The target was a RelE/ParE family toxin from a type II toxin-antitoxin system: MNQITFTRRALRDIKKLSLESQHRTELTIDALFDDVRAGDSLHGKWEGYWKLRAGDYRIIYLIKDESHVEIQYVRHRRKAYQRR

The starting binder was a nanobody, numbered here sequentially along its chain: EVQLVESGGGLVQPGGSLRLSCAASGVSSLNDAMGWFRQAPGKGREFVATHEDYLGDGRTNYADSVKGRFTISRDNAGNSVYLQMNSLRAEDTAVYYCLFASYSLYRGEVKYQYWGQGTQVTVSS

Structure prediction before any mutation:
């Protein structure tokens, strides 16, 4: 089972979501317990970052090593790539 | 696999202090608790203290029998929990077990939990 850690920004982002969106986000993130590459890799200025989709939200994460991911932030799909 | 590694137990005189540590390899979640339970010979396992983490908001809870004497703390990464035990008494003699429990955000149901193998604390003259 892989390790999943959260930045303080990621925790604040999740806290702001509706209960339904929090639930969907949690279930989506749980896929990373089995596969750090469950999401899609990003490119360009986001090189090295990965994303998962949870409804209208995107979960941006980094692979720290073969068994550890860190969730960076969770943003609405229209805003996910505008700020770090 | 989650691995809990306990340390810090031992023999101490009444009134003394010990600090227990528990490192949880490979764990983190959005709604979890780490903490300590203890079991004295011939008794059931009893709650001592927990540090709960809900979306980054931490709360501590203590059994009435240890309030004011024991302090639980947890590192920022949530990988380790500590129990500072002061003013120890003979009745604190027990095997102390570390717990990690993860709960769903939606209903607070247990998703998984793990126990350490225990560390002996003996308070005797």
């Amino acid at each position: 089972m892989n390790q999943i850690t959260f930045t303080r920004r990621a925790l604040r982002d999740i806290k702001k979501l509706s209960l339904e969106s929090q639930h969907r986000t949690e279930l989506t993130i749980d896929a990373l317990f089995d596969d750090v590459r469950a999401g899609d890799s990003l490119h360009g200025k986001w090189e090295g970052y990965w994303k998962l989709r949870a409804g209208d939200y995107r979960i941006i994460y980094l692979i720290k090593d073969e068994s550890h991911v860190e969730i960076q932030y969770v943003r609405h799909r229209r805003k996910a790539y505008q700020r770090r | 696999e989650v691995q809990l590694v306990e340390s810090g137990g031992g023999l101490v005189q009444p009134g003394g202090s010990l600090r227990l540590s528990c490192a949880a390899s490979g764990v983190s979640s959005l709604n979890d608790a780490m903490g300590w339970f203890r079991q004295a010979p011939g008794k059931g396992r009893e709650f001592v203290a927990t540090h709960e983490d809900y979306l980054g908001d931490g709360r501590t809870n203590y059994a009435d029998s240890v309030k004011g004497r024991f302090t639980i703390s947890r590192d920022n990464a949530g990988n380790s929990v500590y129990l500072q035990m002061n003013s120890l008494r003979a009745e604190d003699t027990a095997v102390y077990y570390c717990l990690f429990a993860s709960y769903s955000l939606y209903r607070g149901e247990v998703k998984y939990q793990y126990w350490g193998q225990g560390t002996q604390v003996t308070v005797s003259s």

The site was mostly helical, running from the toxin's Leu11 to Phe33, with Phe6 on a strand and Met1 in a loop. It mixed hydrophobic side chains with charged ones such as Lys15, Glu26 and Asp30. All structures and binding effects here were computed, and none is an experimental finding. Each candidate was built on the baseline, the best design up to that point.

## Position 105

The first candidate had tryptophan in place of Leu105, a CDR3 residue that lay against the toxin's Gln22 and Glu26 and made a backbone hydrogen bond to Glu26. Predicted binding was worse than the baseline's. The complex could not be modelled reliably; perhaps the starting loops did not accommodate the ring.

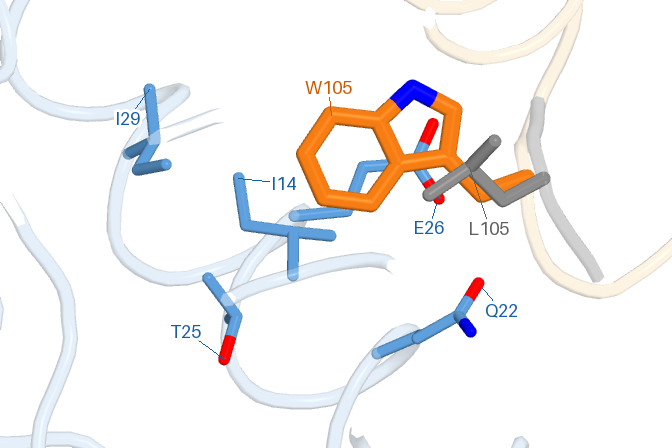
Tryptophan in place of Leu105 near toxin Gln22 and Glu26, with the old side chain gray, the new orange and the toxin's residues blue. Here and below, any dashes link polar atoms that lie close in one sampled model; the text counts only contacts that most of the models share.

## Position 56

Serine went in place of Gly56, which grazed the toxin's Leu11 from CDR2. Versus the baseline, it was predicted to bind far worse. No dependable binding geometry emerged. Glycine permits backbone angles that other residues resist, and the loop may have needed them.

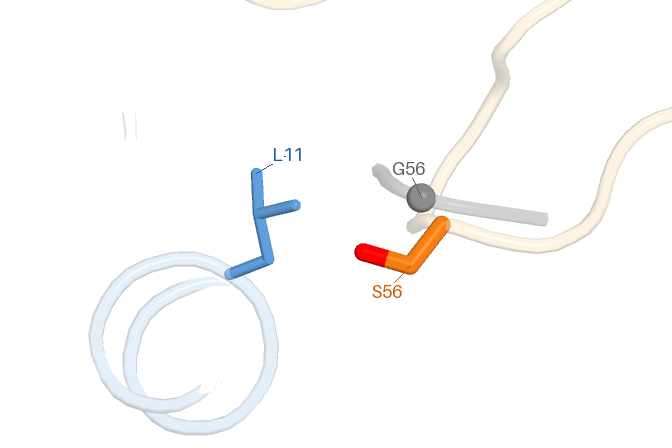
Serine in place of Gly56 near toxin Leu11, laid onto the baseline's pose.

## Positions 26 and 30

In CDR1, asparagine went in place of Gly26, which skimmed the toxin's first residues, and valine in place of Leu30, which rested on toxin Phe6, Ile14 and Glu26. Modelled engagement was reduced relative to the baseline. The nanobody's placement became uncertain, and either mutation could have been responsible.

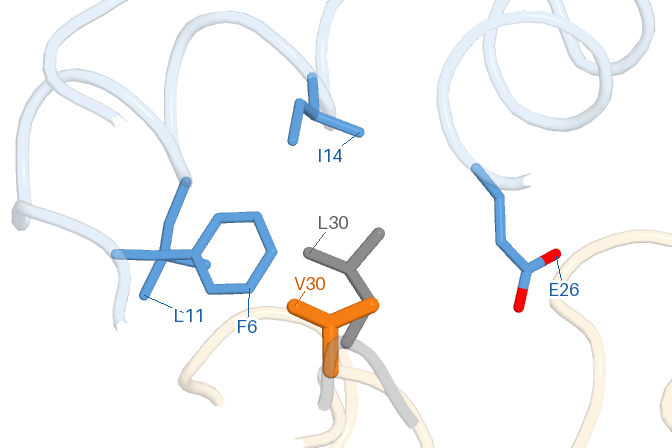
Valine in place of Leu30 near toxin Phe6, Leu11, Ile14 and Glu26.

## Positions 30 and 105

Valine in place of Leu30 came with alanine in place of Leu105, shortening side chains that met the toxin around Phe6 and Gln22, respectively. The pair left the predicted hold far looser. No trustworthy complex resulted, plausibly because too much hydrophobic surface had gone.

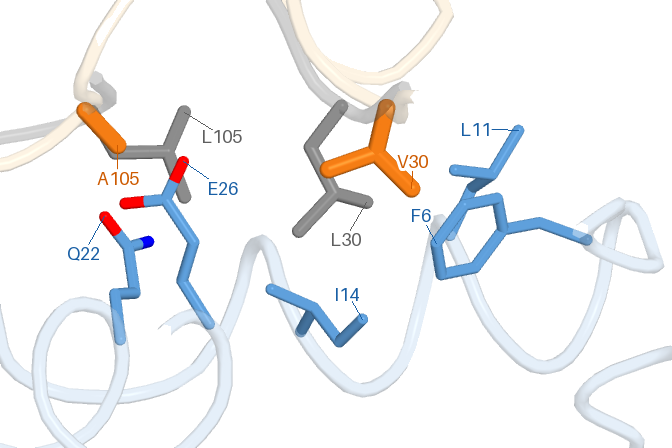
Valine at 30 and alanine at 105 near toxin Phe6, Ile14 and Glu26, laid onto the baseline's pose.

## Position 56 again

Methionine was tried in place of Gly56, at the fringe of the toxin's Leu11. Predicted binding was worse than the baseline's, and the docking was unresolved. With both polar and hydrophobic replacements disfavored, glycine's flexibility or small size probably mattered.

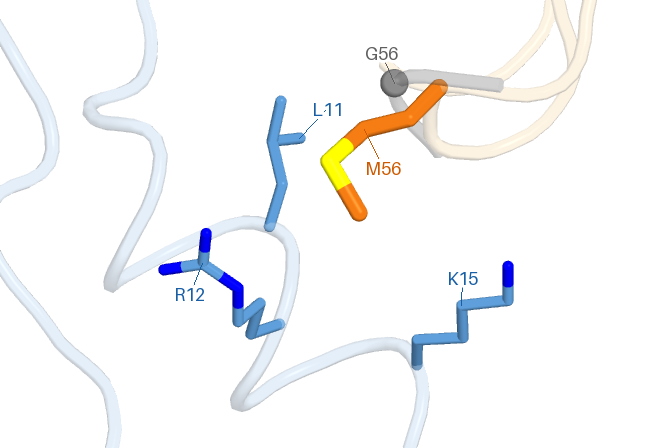
Methionine in place of Gly56 near toxin Leu11, Arg12 and Lys15.

## Positions 57 and 106

Glutamate went in place of CDR2's Asp57, the salt-bridge partner of toxin Lys15, and glutamine in place of CDR3's Tyr106, which leaned on toxin Leu19 and His23. Versus the baseline, this candidate was expected to bind worse. Its orientation was unclear. Glutamate keeps the charge but reaches farther, which may have disturbed the bridge, though the mutations were not separated.

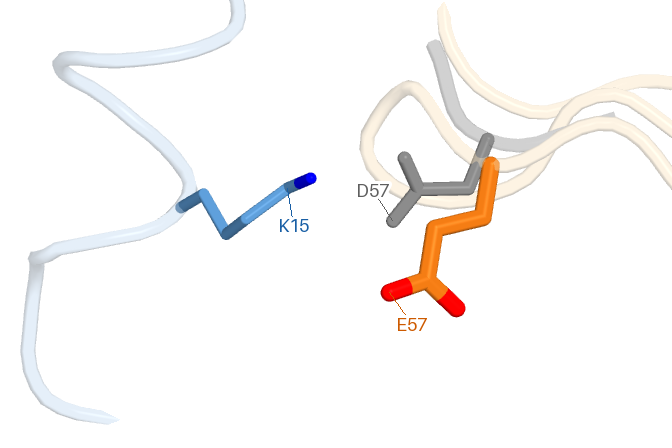
Glutamate in place of Asp57 near toxin Lys15, laid onto the baseline's pose.

## Positions 27 and 106

Tyrosine went in place of CDR1's Val27, which only brushed toxin Gln3, and glycine in place of Tyr106, the neighbor of toxin Leu19 and His23. Predicted engagement improved, and this became the baseline.

The nanobody shifted. Its Tyr27 settled against toxin Met1 and Phe33, while Gly106 made only glancing contact. Its Tyr54 gained a hydrogen bond to toxin Gln22, and its Arg107 bridged to toxin Glu20 and lay against His23. The new ring may have supplied an anchor while glycine let CDR3 resettle, but neither was tested alone.

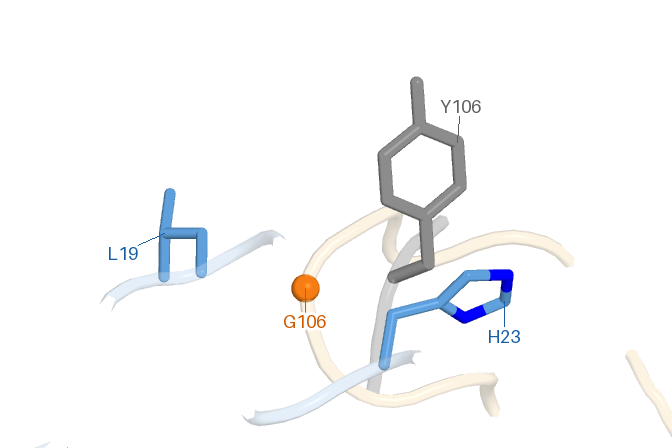
Glycine in place of Tyr106 near toxin Leu19 and His23.

## Positions 54 and 105

Threonine went in place of CDR2's Tyr54, the hydrogen-bond partner of toxin Gln22, and proline in place of Leu105, whose backbone now bonded to toxin His23 as well as Glu26. The predicted hold was far looser, with no credible arrangement. Threonine was probably too short to reach, and proline has no backbone NH to donate.

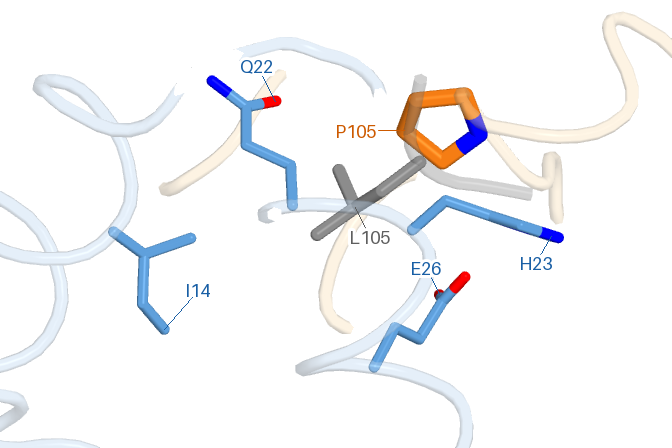
Proline in place of Leu105 near toxin Gln22, His23 and Glu26, laid onto the baseline's pose.

## Positions 105 and 106

Isoleucine in place of Leu105, beside toxin Gln22 and Glu26, came with leucine in place of Gly106, which skirted toxin Leu19, Gln22 and His23. Computed binding was far worse than the baseline's. The model could not place the nanobody with assurance. Branching near the backbone at 105 or bulk at 106 may have crowded the helix.

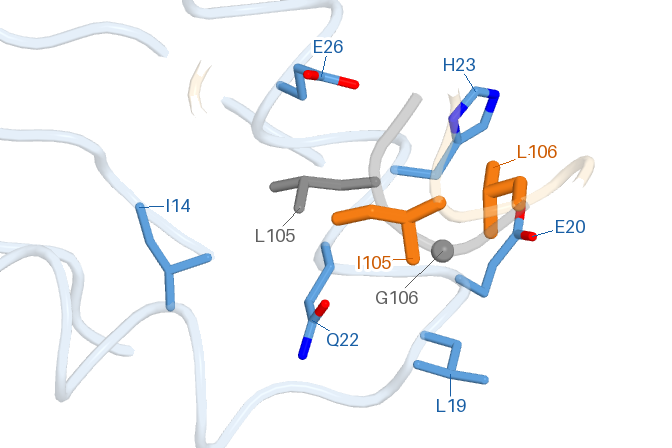
Isoleucine at 105 and leucine at 106 near toxin Leu19, Gln22 and His23, laid onto the baseline's pose.

## Positions 57 and 104

Tyrosine went in place of Asp57, which paired with toxin Lys15, and alanine in place of CDR3's Ser104, in light contact with toxin His23 and Glu26. Versus the baseline, the pair was predicted to bind far worse. The interface was undefined. Losing the charge opposite Lys15 was a plausible cause, though alanine may have contributed.

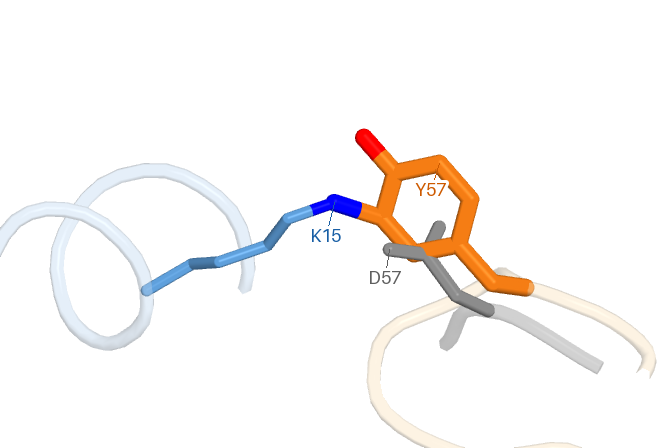
Tyrosine in place of Asp57 near toxin Lys15.

## Position 30

Proline went in place of Leu30, which by now rested only on the toxin's Phe6. Predicted engagement was comparable, and the baseline stood. Proline kept that contact, although the nanobody's Tyr27 left toxin Met1. A compact nonpolar ring apparently sufficed here.

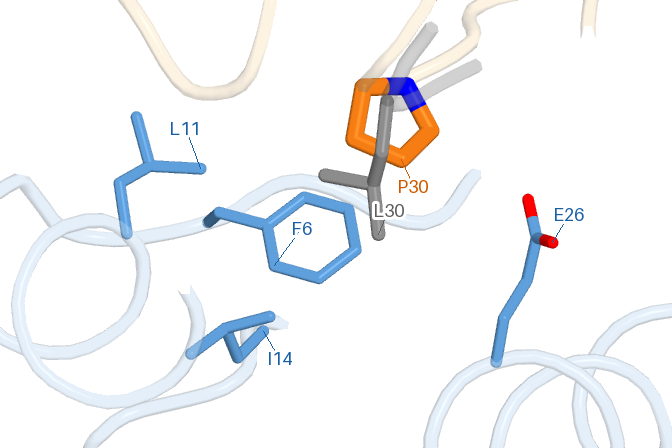
Proline in place of Leu30 near toxin Phe6, Leu11 and Ile14.

## Positions 30 and 105 again

Tyrosine went in place of Leu30, next to toxin Phe6, and serine in place of Leu105, next to toxin Gln22 and Glu26. They left the modelled hold far looser, without a convincing complex. Crowding at 30 or lost packing at 105 could each explain it.

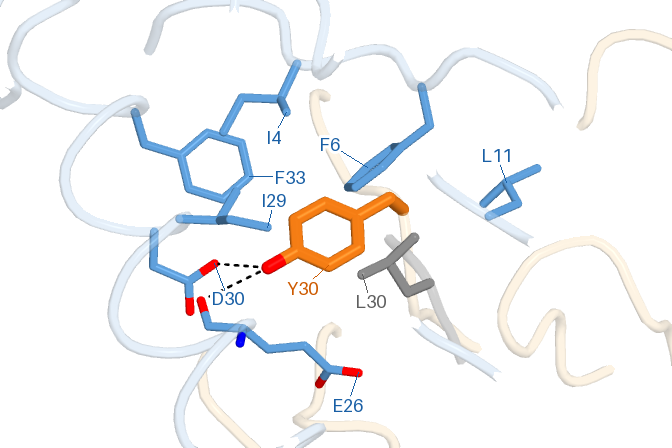
Tyrosine in place of Leu30 near toxin Phe6, Ile29 and Phe33.

## Position 104

Arginine went in place of Ser104, which had only slight contact with toxin His23 and Glu26. Predicted binding was better than the baseline's, and the mutation was carried forward.

Arg104 lay along toxin His23 and formed salt bridges with Glu26 and Asp30, while the nanobody's Lys111 lost its own bridge to Asp30. The long cationic side chain probably succeeded by reaching acidic groups on successive helical turns, which serine could not span.

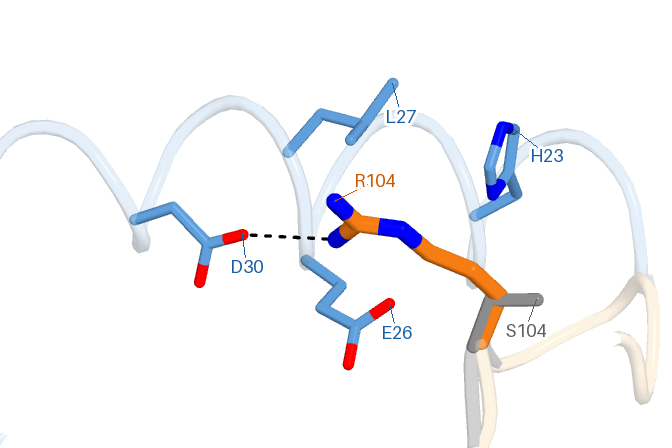
Arginine in place of Ser104 near toxin His23, Glu26 and Asp30.

## Position 55

Tryptophan went in place of Leu55, which sat against the toxin's Ile14 and Lys15 from CDR2. Versus the baseline, it was predicted to bind far worse. No reliable fit was found, suggesting a space suited to leucine but not to a broad, rigid ring.

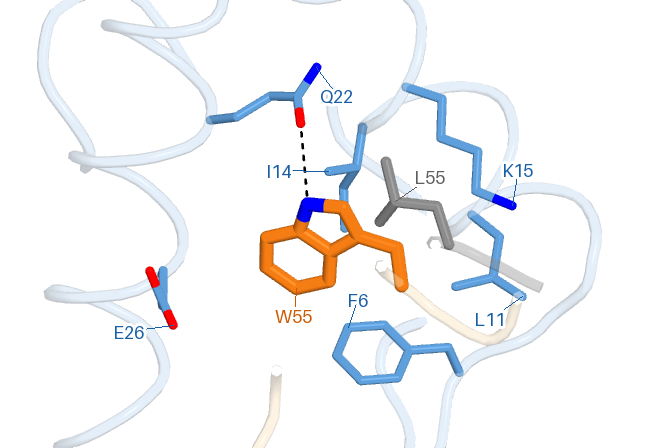
Tryptophan in place of Leu55 near toxin Leu11, Ile14 and Lys15.

## Positions 55 and 106

Histidine in place of Leu55, against toxin Ile14 and Lys15, came with asparagine in place of Gly106, at the edge of toxin Leu19 and Gln22. Computed engagement fell sharply, and the binding mode was indeterminate. A polar ring may have matched Ile14 poorly, or CDR3 may have missed its glycine.

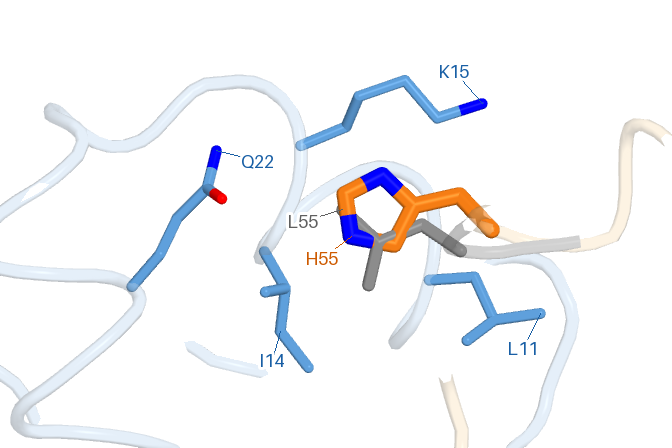
Histidine in place of Leu55 near toxin Ile14 and Lys15, laid onto the baseline's pose.

## Proline at 30, tryptophan at 105

Proline in place of Leu30, on toxin Phe6, was combined with tryptophan in place of Leu105, on toxin Gln22 and Glu26. The pair left the predicted hold tighter and became the baseline.

Trp105 spread across toxin Phe6, Ile14, Gln22, Thr25, Glu26 and Ile29, keeping the backbone bonds to His23 and Glu26. Pro30 met toxin Leu11 as well as Phe6. The nanobody's Lys111 regained toxin Asp30, while its Tyr27 left Met1 and its Ser28 lost a hydrogen bond to the backbone of toxin Ile4.

Singly, on earlier baselines, tryptophan had been unfavorable and proline neutral. Both faced toxin Phe6, so the smaller proline may have made room for the indole, although the intervening mutations could also have mattered.

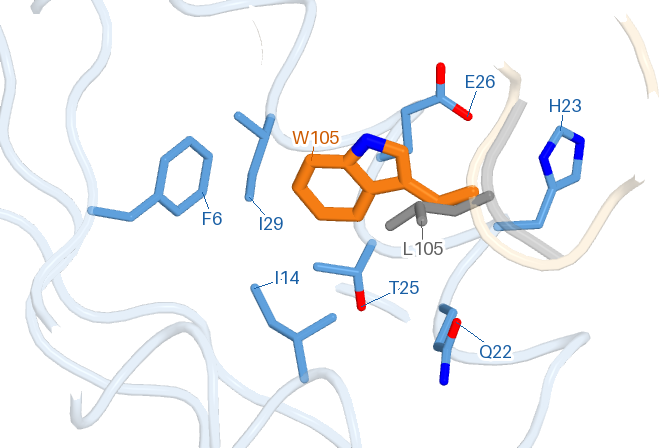
Tryptophan in place of Leu105 near toxin Phe6, Ile14, Thr25 and Ile29.

## Positions 104 and 111

In CDR3, lysine went in place of Arg104 and arginine in place of Lys111; both originals bridged to toxin Glu26 and Asp30. Predicted binding was far worse than the baseline's, with no well-defined complex. Charge was conserved, so reach and hydrogen-bond geometry probably mattered at one or both positions.

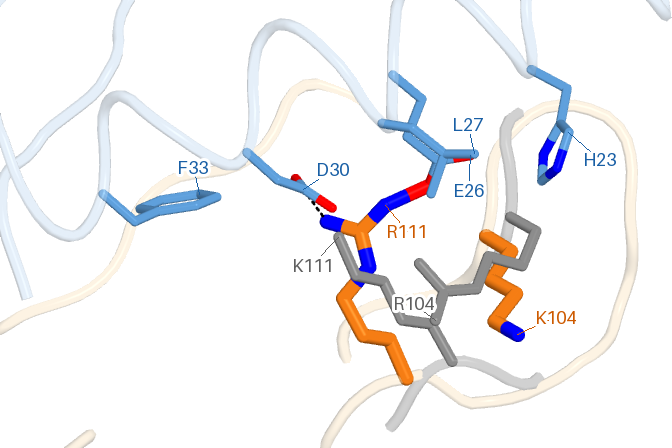
Lysine at 104 and arginine at 111 near toxin His23, Glu26 and Asp30.

## Position 31

Alanine went in place of Asn31, a CDR1 residue with no persistent toxin contact. Versus the baseline, it was predicted to bind far worse, and its placement was doubtful. Interface contacts did not explain this; the asparagine may have supported the loop's shape.

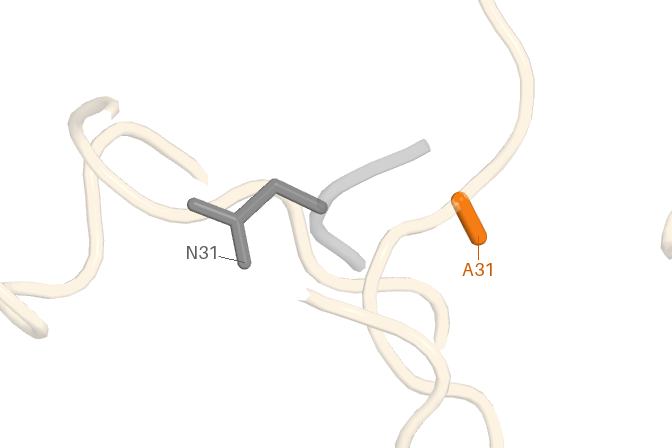
Alanine in place of Asn31, laid onto the baseline's pose, with no toxin residue near enough to draw.

## The resulting design

The best design carried the mutations Tyr27, Pro30, Arg104, Trp105 and Gly106. It was predicted to bind far better than the start, with moderate confidence in the interface.

Its sequence was: EVQLVESGGGLVQPGGSLRLSCAASGYSSPNDAMGWFRQAPGKGREFVATHEDYLGDGRTNYADSVKGRFTISRDNAGNSVYLQMNSLRAEDTAVYYCLFASYRWGRGEVKYQYWGQGTQVTVSS

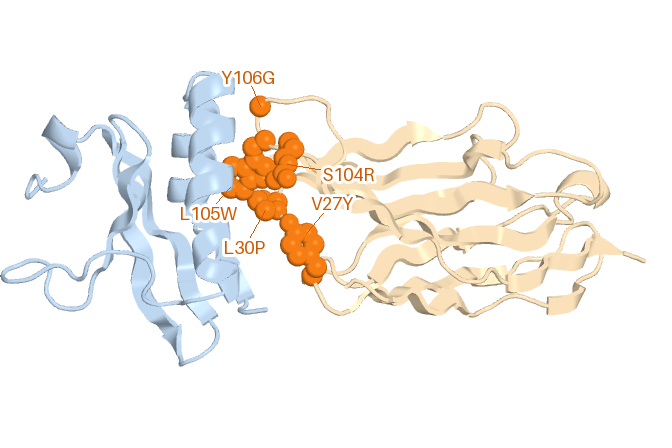
The final complex, with the toxin pale blue, the nanobody pale orange and the mutated side chains as orange spheres.

The predictions favored covering the toxin's hydrophobic surface around Phe6, Ile14 and Ile29 with the nanobody's Trp105, accompanied by compact Pro30, with Leu55 on toxin Ile14 and aromatic Tyr27 on toxin Phe33. Around this they favored complementary polar groups: Arg104 and Lys111 facing toxin Glu26 and Asp30, Asp57 facing toxin Lys15, Tyr54 bonding to toxin Gln22, and the backbone at 105 bonding to the helix.

They disfavored replacing the nanobody's Gly56 or Asn31, or putting tryptophan at 55. Less certainly, because the mutations came in pairs, they argued against small residues or proline at 105, side chains on Gly106, losing the aspartate at 57, and swapping the arginine and lysine at 104 and 111.